Fitting a Nanobody to the Helical Face of an HPt Domain

A helical surface that mixes oily side chains with charged ones sets a binder two tasks: it must cover the nonpolar patches closely, and it must leave nearby polar groups with partners or with water. The target here, an HPt domain-containing protein from Eubacteriales, offered such a surface to a nanobody. All structures and changes in binding described below came from computation, and none was measured.

Target sequence: MVDFHKLRELGFDSENAKERFLGSEEFYFSCMKIYIRANDIAKLTELCRACDWENALECVHTMKGSTGNLALYGLYSHYSAMTDLFRSGEPLKAASLLPEAQEMEEKMRSAAGFYSAPEDV

Starting nanobody: QVQLQESGGGLVQPGGSLRLSCAASGLTDNIIQESWYRQAPGKERELVATTIRFLGATQYADSVKGRFTISRDNAKNTVSLQMNSLKPEDTAVYYCNLRVYRGPKSYQYWGQGTQVTVSS

Folding the sequences together gives this model.
Amino acid sequence: MVDFHKLRELGFDSENAKERFLGSEEFYFSCMKIYIRANDIAKLTELCRACDWENALECVHTMKGSTGNLALYGLYSHYSAMTDLFRSGEPLKAASLLPEAQEMEEKMRSAAGFYSAPEDV
Amino acid sequence: QVQLQESGGGLVQPGGSLRLSCAASGLTDNIIQESWYRQAPGKERELVATTIRFLGATQYADSVKGRFTISRDNAKNTVSLQMNSLKPEDTAVYYCNLRVYRGPKSYQYWGQGTQVTVSS
């Protein structure tokens, strides 16, 4: 079950999402589960720590597309900014945006009723 | 600007197969959803199949589940509809639809349509 009230704090656009997901909350939730289970925020975090900027760009660009599809415009805007910074050759500035992204990702997971495993750091 | 080029329509016998293709050019990074719709004479346009880009989720109309498969080729910017076990009630003009994201708004682009006719 998705807490759409909490999602609105992340810039969730219910009218846009309803149109794209055929009015189906079940379809929306299945798409959100795919994104959460991919756990791209953890992957992005590891890639940035390893200074693997080429793969970090690819990862965050995918996250931009996924969050845009989920109508989570706070996350989308954030990952769009990270994508632009990576592309302009400013990877350290892009990586500096990670802490806020991580907070928003945890809020999204809470809204979906989905928890990271206790061992995920 | 998105330009759409559809192909693959035609006349086929019941039980036959056709593959529709829709090639898109222009705004490749901004496509967020690809869909096929159809419209039979005297009926409203209906969604047949859709795929949500980056997430890989698909949805089909109940009338085509198990018979039709939507797919895409990222390298060619092509979305396809494989239509198997065709029935006379599948006869319609089929339209490619791309949804493109531009900030908080999305926009739809439609192909010209391709006729599929299933008759004995």

Residues were numbered sequentially along each chain, without an antibody numbering scheme. Each mutant was made from, and compared with, the best design so far, called the baseline.

The first mutant changed binder arginine 53 to serine and phenylalanine 54 to serine, both in CDR2. The backbone of Arg53 had hydrogen-bonded to target Asn69, and Phe54 had rested on target Gly65. Weaker binding was computed for the pair. No reliable pose emerged, so the loss could not be traced to either substitution.

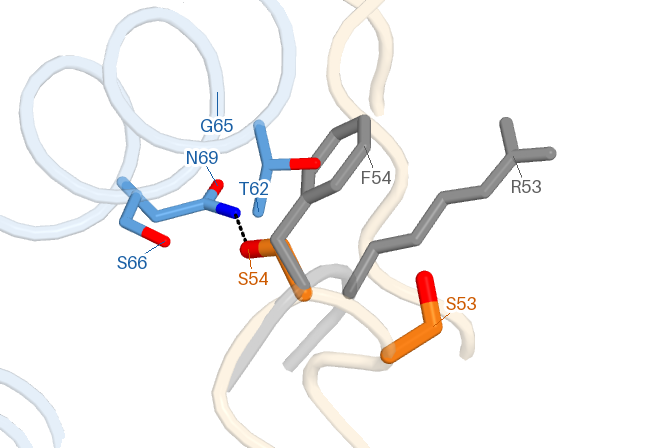
Binder arginine 53 to serine and phenylalanine 54 to serine near target Thr62, Gly65, Ser66 and Asn69, with old side chains gray, new ones orange and target residues blue. Throughout, dashed lines are the polar contacts of just the one model drawn; only those that persist from model to model count as bonds in the text.

Phenylalanine 54 to serine was then paired with serine 106 to valine in CDR3, where the binder's Ser106 had only grazed target Asn16. The prediction amounted to a loss for binding, again without a dependable pose. Both mutants had given up the ring over target Gly65, which suggested that it helped seat this version of the loop.

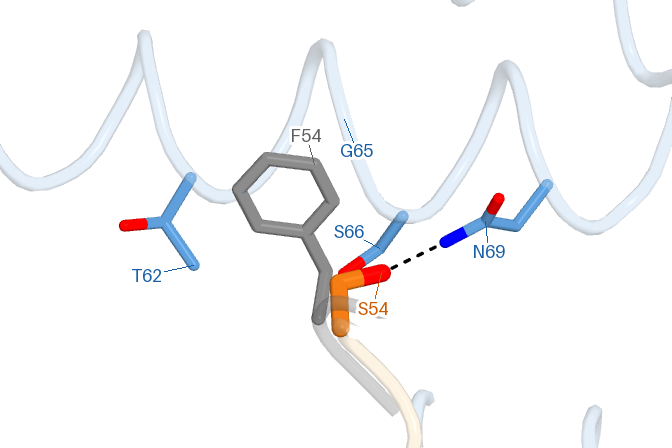
Binder phenylalanine 54 to serine, with target Thr62, Gly65, Ser66 and Asn69.

Binder isoleucine 52 to glycine removed a CDR2 side chain that had packed against target Phe21, Phe27 and Asn69. This was a predicted regression from the baseline. The mutant could not be placed with confidence, but glycine probably left a nonpolar hollow unfilled and made the loop more flexible.

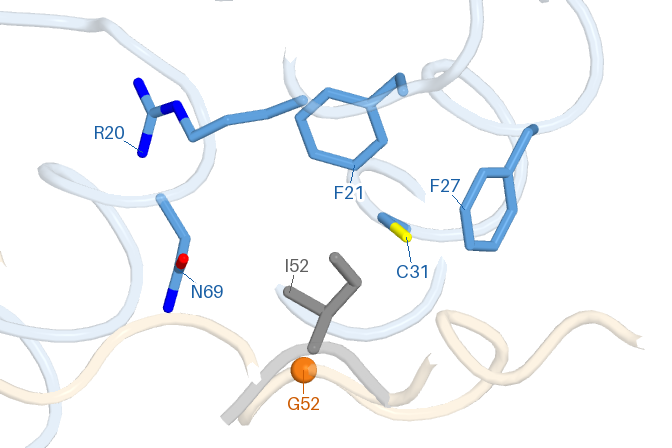
Binder isoleucine 52 to glycine, laid onto the baseline's pose, with target Arg20, Phe21, Phe27, Cys31 and Asn69.

The next mutant combined binder phenylalanine 54 to tyrosine, over target Gly65, with tyrosine 101 to threonine, which removed a CDR3 ring lying against target Tyr73 and Tyr76. Together they appeared inconsequential for predicted binding. Tyr54 covered target Thr62, Gly65 and Ser66, while Thr101 kept only Tyr76. Binder Ser106 and Gln108 gained hydrogen bonds to target Asn16 and Glu19, respectively, so gains and losses may have canceled.

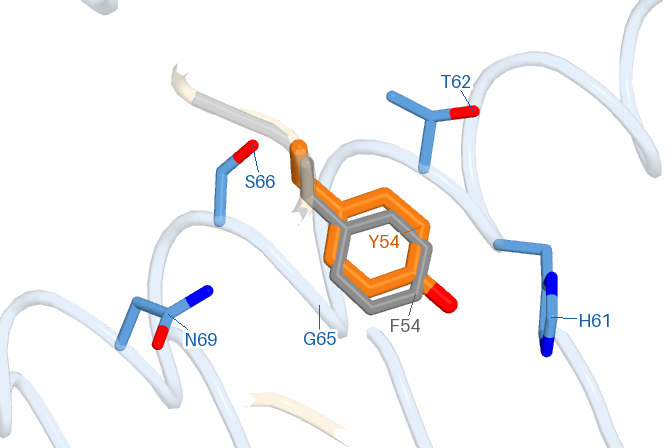
Binder phenylalanine 54 to tyrosine, with target His61, Thr62, Gly65, Ser66 and Asn69.

Binder alanine 57 to leucine was tested with serine 106 to threonine. Ala57, in CDR2, had brushed target Phe27, Cys31 and Ile34, and Ser106 had brushed Asn16. The substitutions left the modelled hold on the target looser. Leucine may have been too large for the gap, although there was no trustworthy pose to show it.

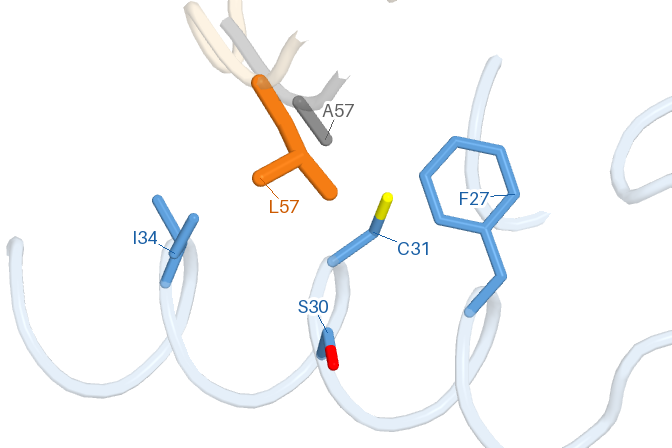
Binder alanine 57 to leucine, with target Phe27, Ser30, Cys31 and Ile34.

Another mutant carried binder leucine 55 to alanine and arginine 99 to asparagine. Leu55, in CDR2, had packed against target Tyr35, Ser66 and Leu70, while Arg99, in CDR3, had lain against Glu19 and Arg20, forming a salt bridge with the former. The mutant was predicted to perform on par with the baseline, which was retained. Its pose was uncertain, so the tie was weak evidence that either side chain was dispensable.

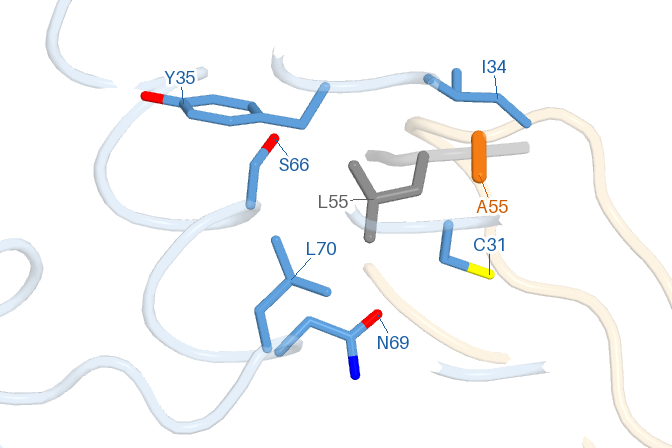
Binder leucine 55 to alanine, with target Cys31, Ile34, Tyr35, Ser66, Asn69 and Leu70.

Binder leucine 55 to lysine, at the same contact, came with isoleucine 32 to leucine in CDR1, where Ile32 had touched target Arg20 and Asn69. The calculation gave weaker binding and no convincing pose. Burying a charge beside target Tyr35 and Leu70 could have cost more than merely shortening the side chain, though Leu32 may also have contributed.

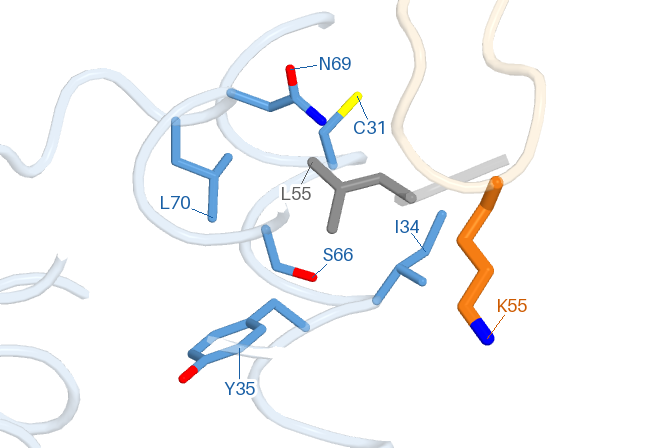
Binder leucine 55 to lysine, with target Cys31, Ile34, Tyr35, Ser66, Asn69 and Leu70.

Binder isoleucine 31 to valine trimmed a CDR1 residue that had no persistent contact with the target. As predicted, this was a non-event for binding. Val31 made no lasting contact either, and small shifts elsewhere, including a hydrogen bond from binder Tyr101 to the backbone of target Gly68, brought no net benefit.

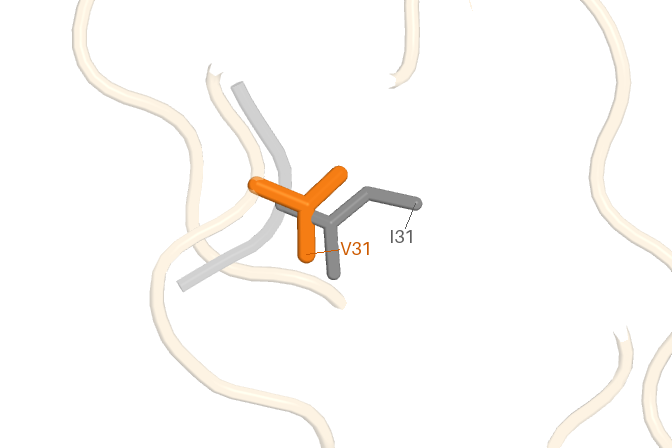
Binder isoleucine 31 to valine, with no target residue near enough to be drawn.

Binder serine 106 to valine, at the glancing contact with target Asn16, was next tested alone. The computed result was no change from the baseline. Valine packed against Asn16, but a small nonpolar contact with a polar residue was probably worth little. This pointed to Ser54 as the likelier liability in their earlier pairing.

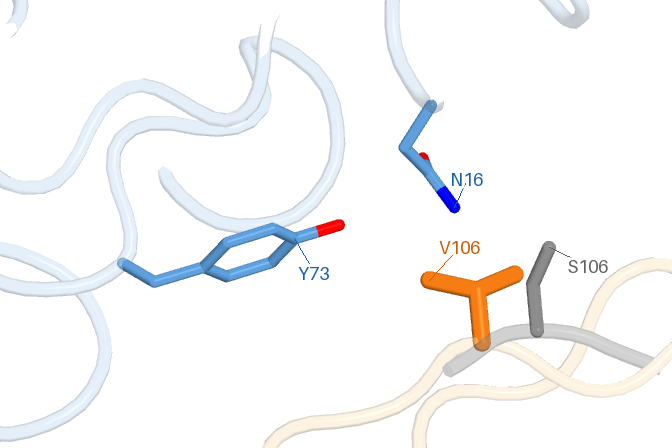
Binder serine 106 to valine, with target Asn16 and Tyr73.

Binder alanine 57 to phenylalanine and glutamine 59 to tyrosine put aromatic rings at two CDR2 positions near target Phe27, which Ala57 had skimmed and Gln59 had packed against. The pair appeared detrimental to predicted binding, and no pose could be assigned securely. Both mutants that enlarged position 57 had now lost ground, consistent with crowding, although each carried a second substitution.

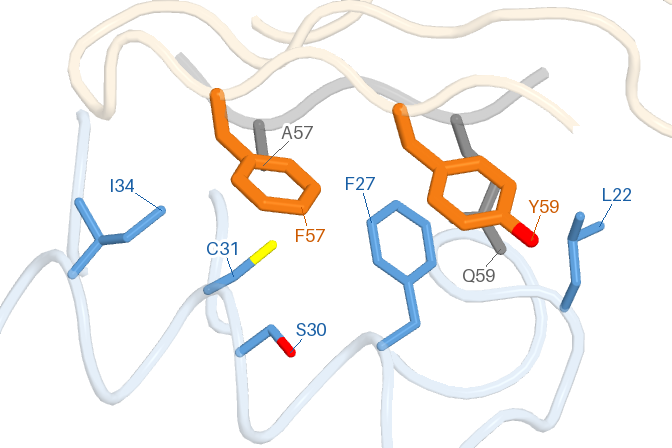
Binder alanine 57 to phenylalanine and glutamine 59 to tyrosine, with target Leu22, Phe27, Ser30, Cys31 and Ile34.

Binder isoleucine 52 to leucine was combined with serine 106 to valine. Ile52 had sat against target Phe21, Phe27 and Asn69, and Ser106 at the edge of Asn16. The modelled hold became far tighter, and this mutant became the baseline. Leu52 kept target Phe21 and Asn69 but exchanged Phe27 for Cys31. The backbone hydrogen bond from binder Arg53 to target Asn69 gave way to bonds from the backbones of Phe54 and Leu55. Val106 only skirted target Arg20 and Tyr73, and had made no difference alone, so leucine was probably the main cause. Moving the side chain's branch one carbon outward may have let CDR2 settle around target Asn69.

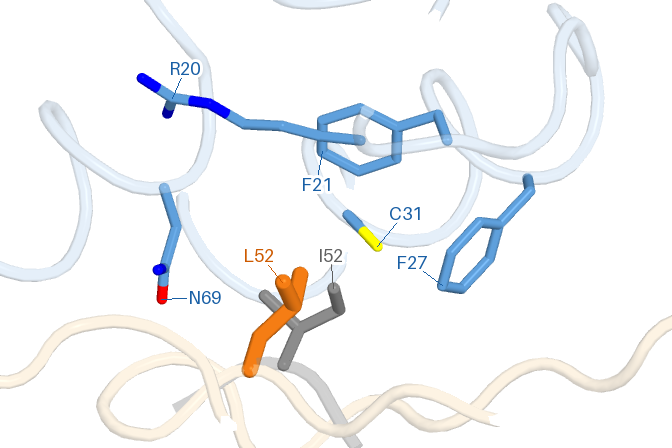
Binder isoleucine 52 to leucine, with target Arg20, Phe21, Phe27, Cys31 and Asn69.

Binder arginine 99 to tryptophan replaced a residue that formed a salt bridge with target Glu19 but also pressed against the positive Arg20. This mutant was predicted to perform better than the baseline and replaced it. Trp99 packed on target Asn16 and Arg20, while binder Gln33 and Tyr101 gained hydrogen bonds to target Arg20 and His61, respectively. A broad, neutral ring probably suited Arg20 by adding packing while relieving repulsion. The smaller asparagine, tried earlier alongside Ala55, had offered no such surface.

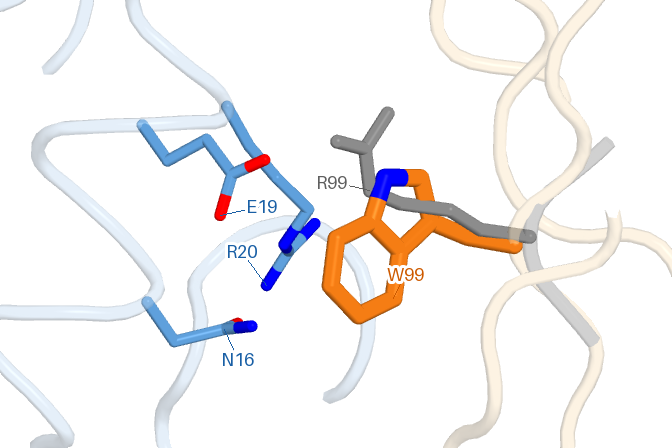
Binder arginine 99 to tryptophan, with target Asn16, Glu19 and Arg20.

Two CDR3 substitutions followed, tyrosine 101 to phenylalanine and arginine 102 to lysine. Binder Tyr101 had hydrogen-bonded to target His61 and packed on Lys64 and Tyr76, while Arg102 had scarcely reached Tyr76. Binding was computed to be essentially unaltered, and neither was kept. Phe101 lost the hydrogen bond but lay against target Gly68 and Tyr76, and Lys102 found no stable partner. The tyrosine hydroxyl therefore seemed to contribute little.

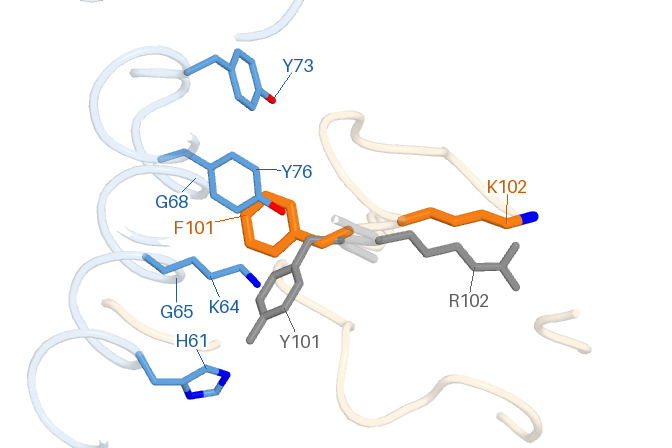
Binder tyrosine 101 to phenylalanine and arginine 102 to lysine, with target His61, Lys64, Gly65, Gly68, Tyr73 and Tyr76.

Binder isoleucine 31 to valine and phenylalanine 54 to serine were then made together. Ile31 still lacked a steady contact, whereas Phe54 now covered target Thr62, Gly65 and Ser66 and bonded to Asn69 through its backbone. The prediction was a gain for binding, and both substitutions were carried forward. Ser54 kept the Asn69 bond and added hydrogen bonds to the backbone of target Thr62 and to the backbone and side chain of Ser66. Val31 stayed out of contact, but nearby binder Asp29 gained a hydrogen bond to target His61 and a salt bridge with Lys64, both of which binder Tyr101 ceased to touch.

Serine 54 had appeared in two earlier mutants with weaker predicted binding, both containing Ile52. Perhaps its hydroxyl could reach the target helix only after Leu52 had reseated the loop. Neither substitution was tested alone on this baseline, so the credit could not be divided.

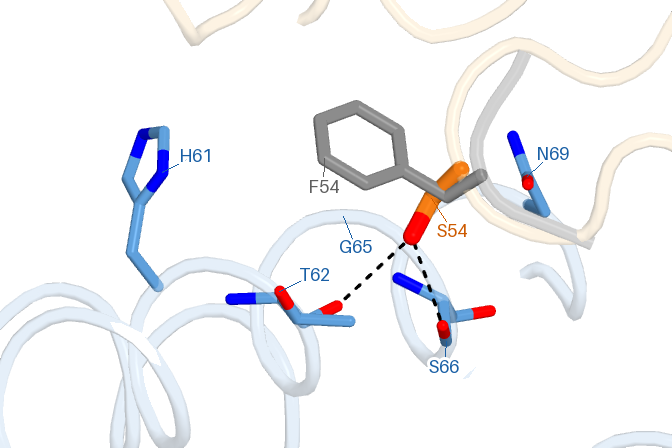
Binder phenylalanine 54 to serine, with target His61, Thr62, Gly65, Ser66 and Asn69.

Binder isoleucine 32 to valine was joined with tyrosine 101 to tryptophan. Ile32 had packed on target Gly68 and made a backbone hydrogen bond to Asn69, while Tyr101 had bonded to Asn16 and lain against Gly68, Tyr73 and Tyr76. The modelled result was a step back from the baseline. Val32 kept its backbone bond but packed on Asn69 instead of Gly68. Trp101 traded the Asn16 bond for one to the backbone of Gly68 and also reached target Ala71. These contacts did not clearly explain the loss.

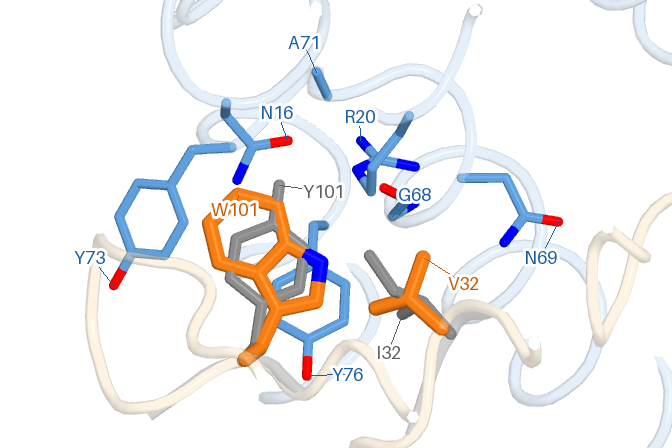
Binder isoleucine 32 to valine and tyrosine 101 to tryptophan, with target Asn16, Arg20, Gly68, Asn69, Ala71, Tyr73 and Tyr76.

Binder leucine 52 to glycine removed the side chain lodged against target Phe21, Cys31 and Asn69. It appeared severely detrimental to predicted binding and left no credible pose. As with the earlier glycine, an empty hollow and a slacker loop were the likely causes.

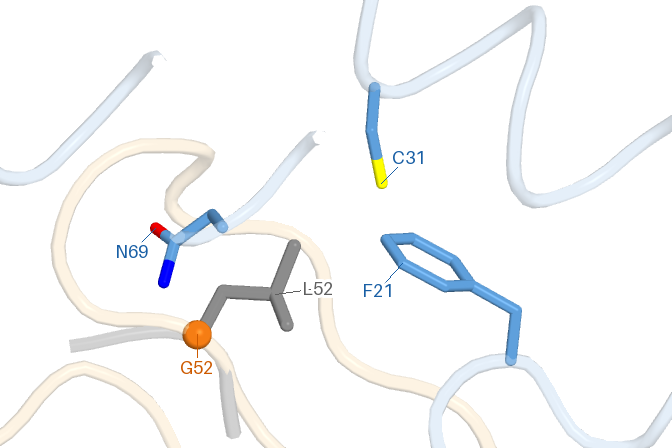
Binder leucine 52 to glycine, laid onto the baseline's pose, with target Phe21, Cys31 and Asn69.

The best design overall thus carried Val31, Leu52, Ser54, Trp99 and Val106. It was predicted to bind far better than the starting nanobody, with a confidently modelled interface.

Final nanobody: QVQLQESGGGLVQPGGSLRLSCAASGLTDNVIQESWYRQAPGKERELVATTLRSLGATQYADSVKGRFTISRDNAKNTVSLQMNSLKPEDTAVYYCNLWVYRGPKVYQYWGQGTQVTVSS

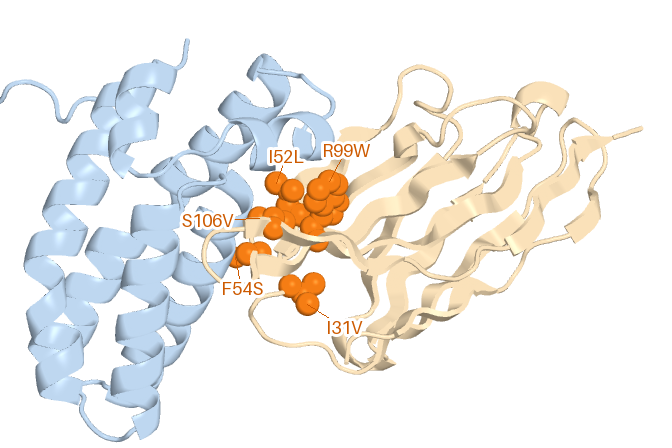
The whole final complex, with the target pale blue, the binder pale orange and side chains that differed from the start as orange spheres.

The predictions favored a binder anchored through CDR2. Position 52 called for a nonpolar side chain, leucine being the best tried, against target Phe21 and Cys31. Binder Leu55 covered target Cys31, Tyr35 and Leu70, and the backbones of binder residues 32, 54 and 55 hydrogen-bonded to target Asn69. With Leu52 present, a small hydroxyl side chain at 54 suited target Thr62 and Ser66. In CDR3, a neutral aromatic ring at 99 was preferred to arginine beside target Arg20, while position 101, against target Tyr73 and Tyr76, was less demanding. Binder Asp29 supplied a negative charge for target Lys64 and Arg87, although it was never varied. The clearest thing to avoid was glycine at 52. On the weaker evidence of paired substitutions, the predictions also disfavored lysine at 55, bulk at 57, valine at 32 together with tryptophan at 101, and serine at 54 while isoleucine remained at 52.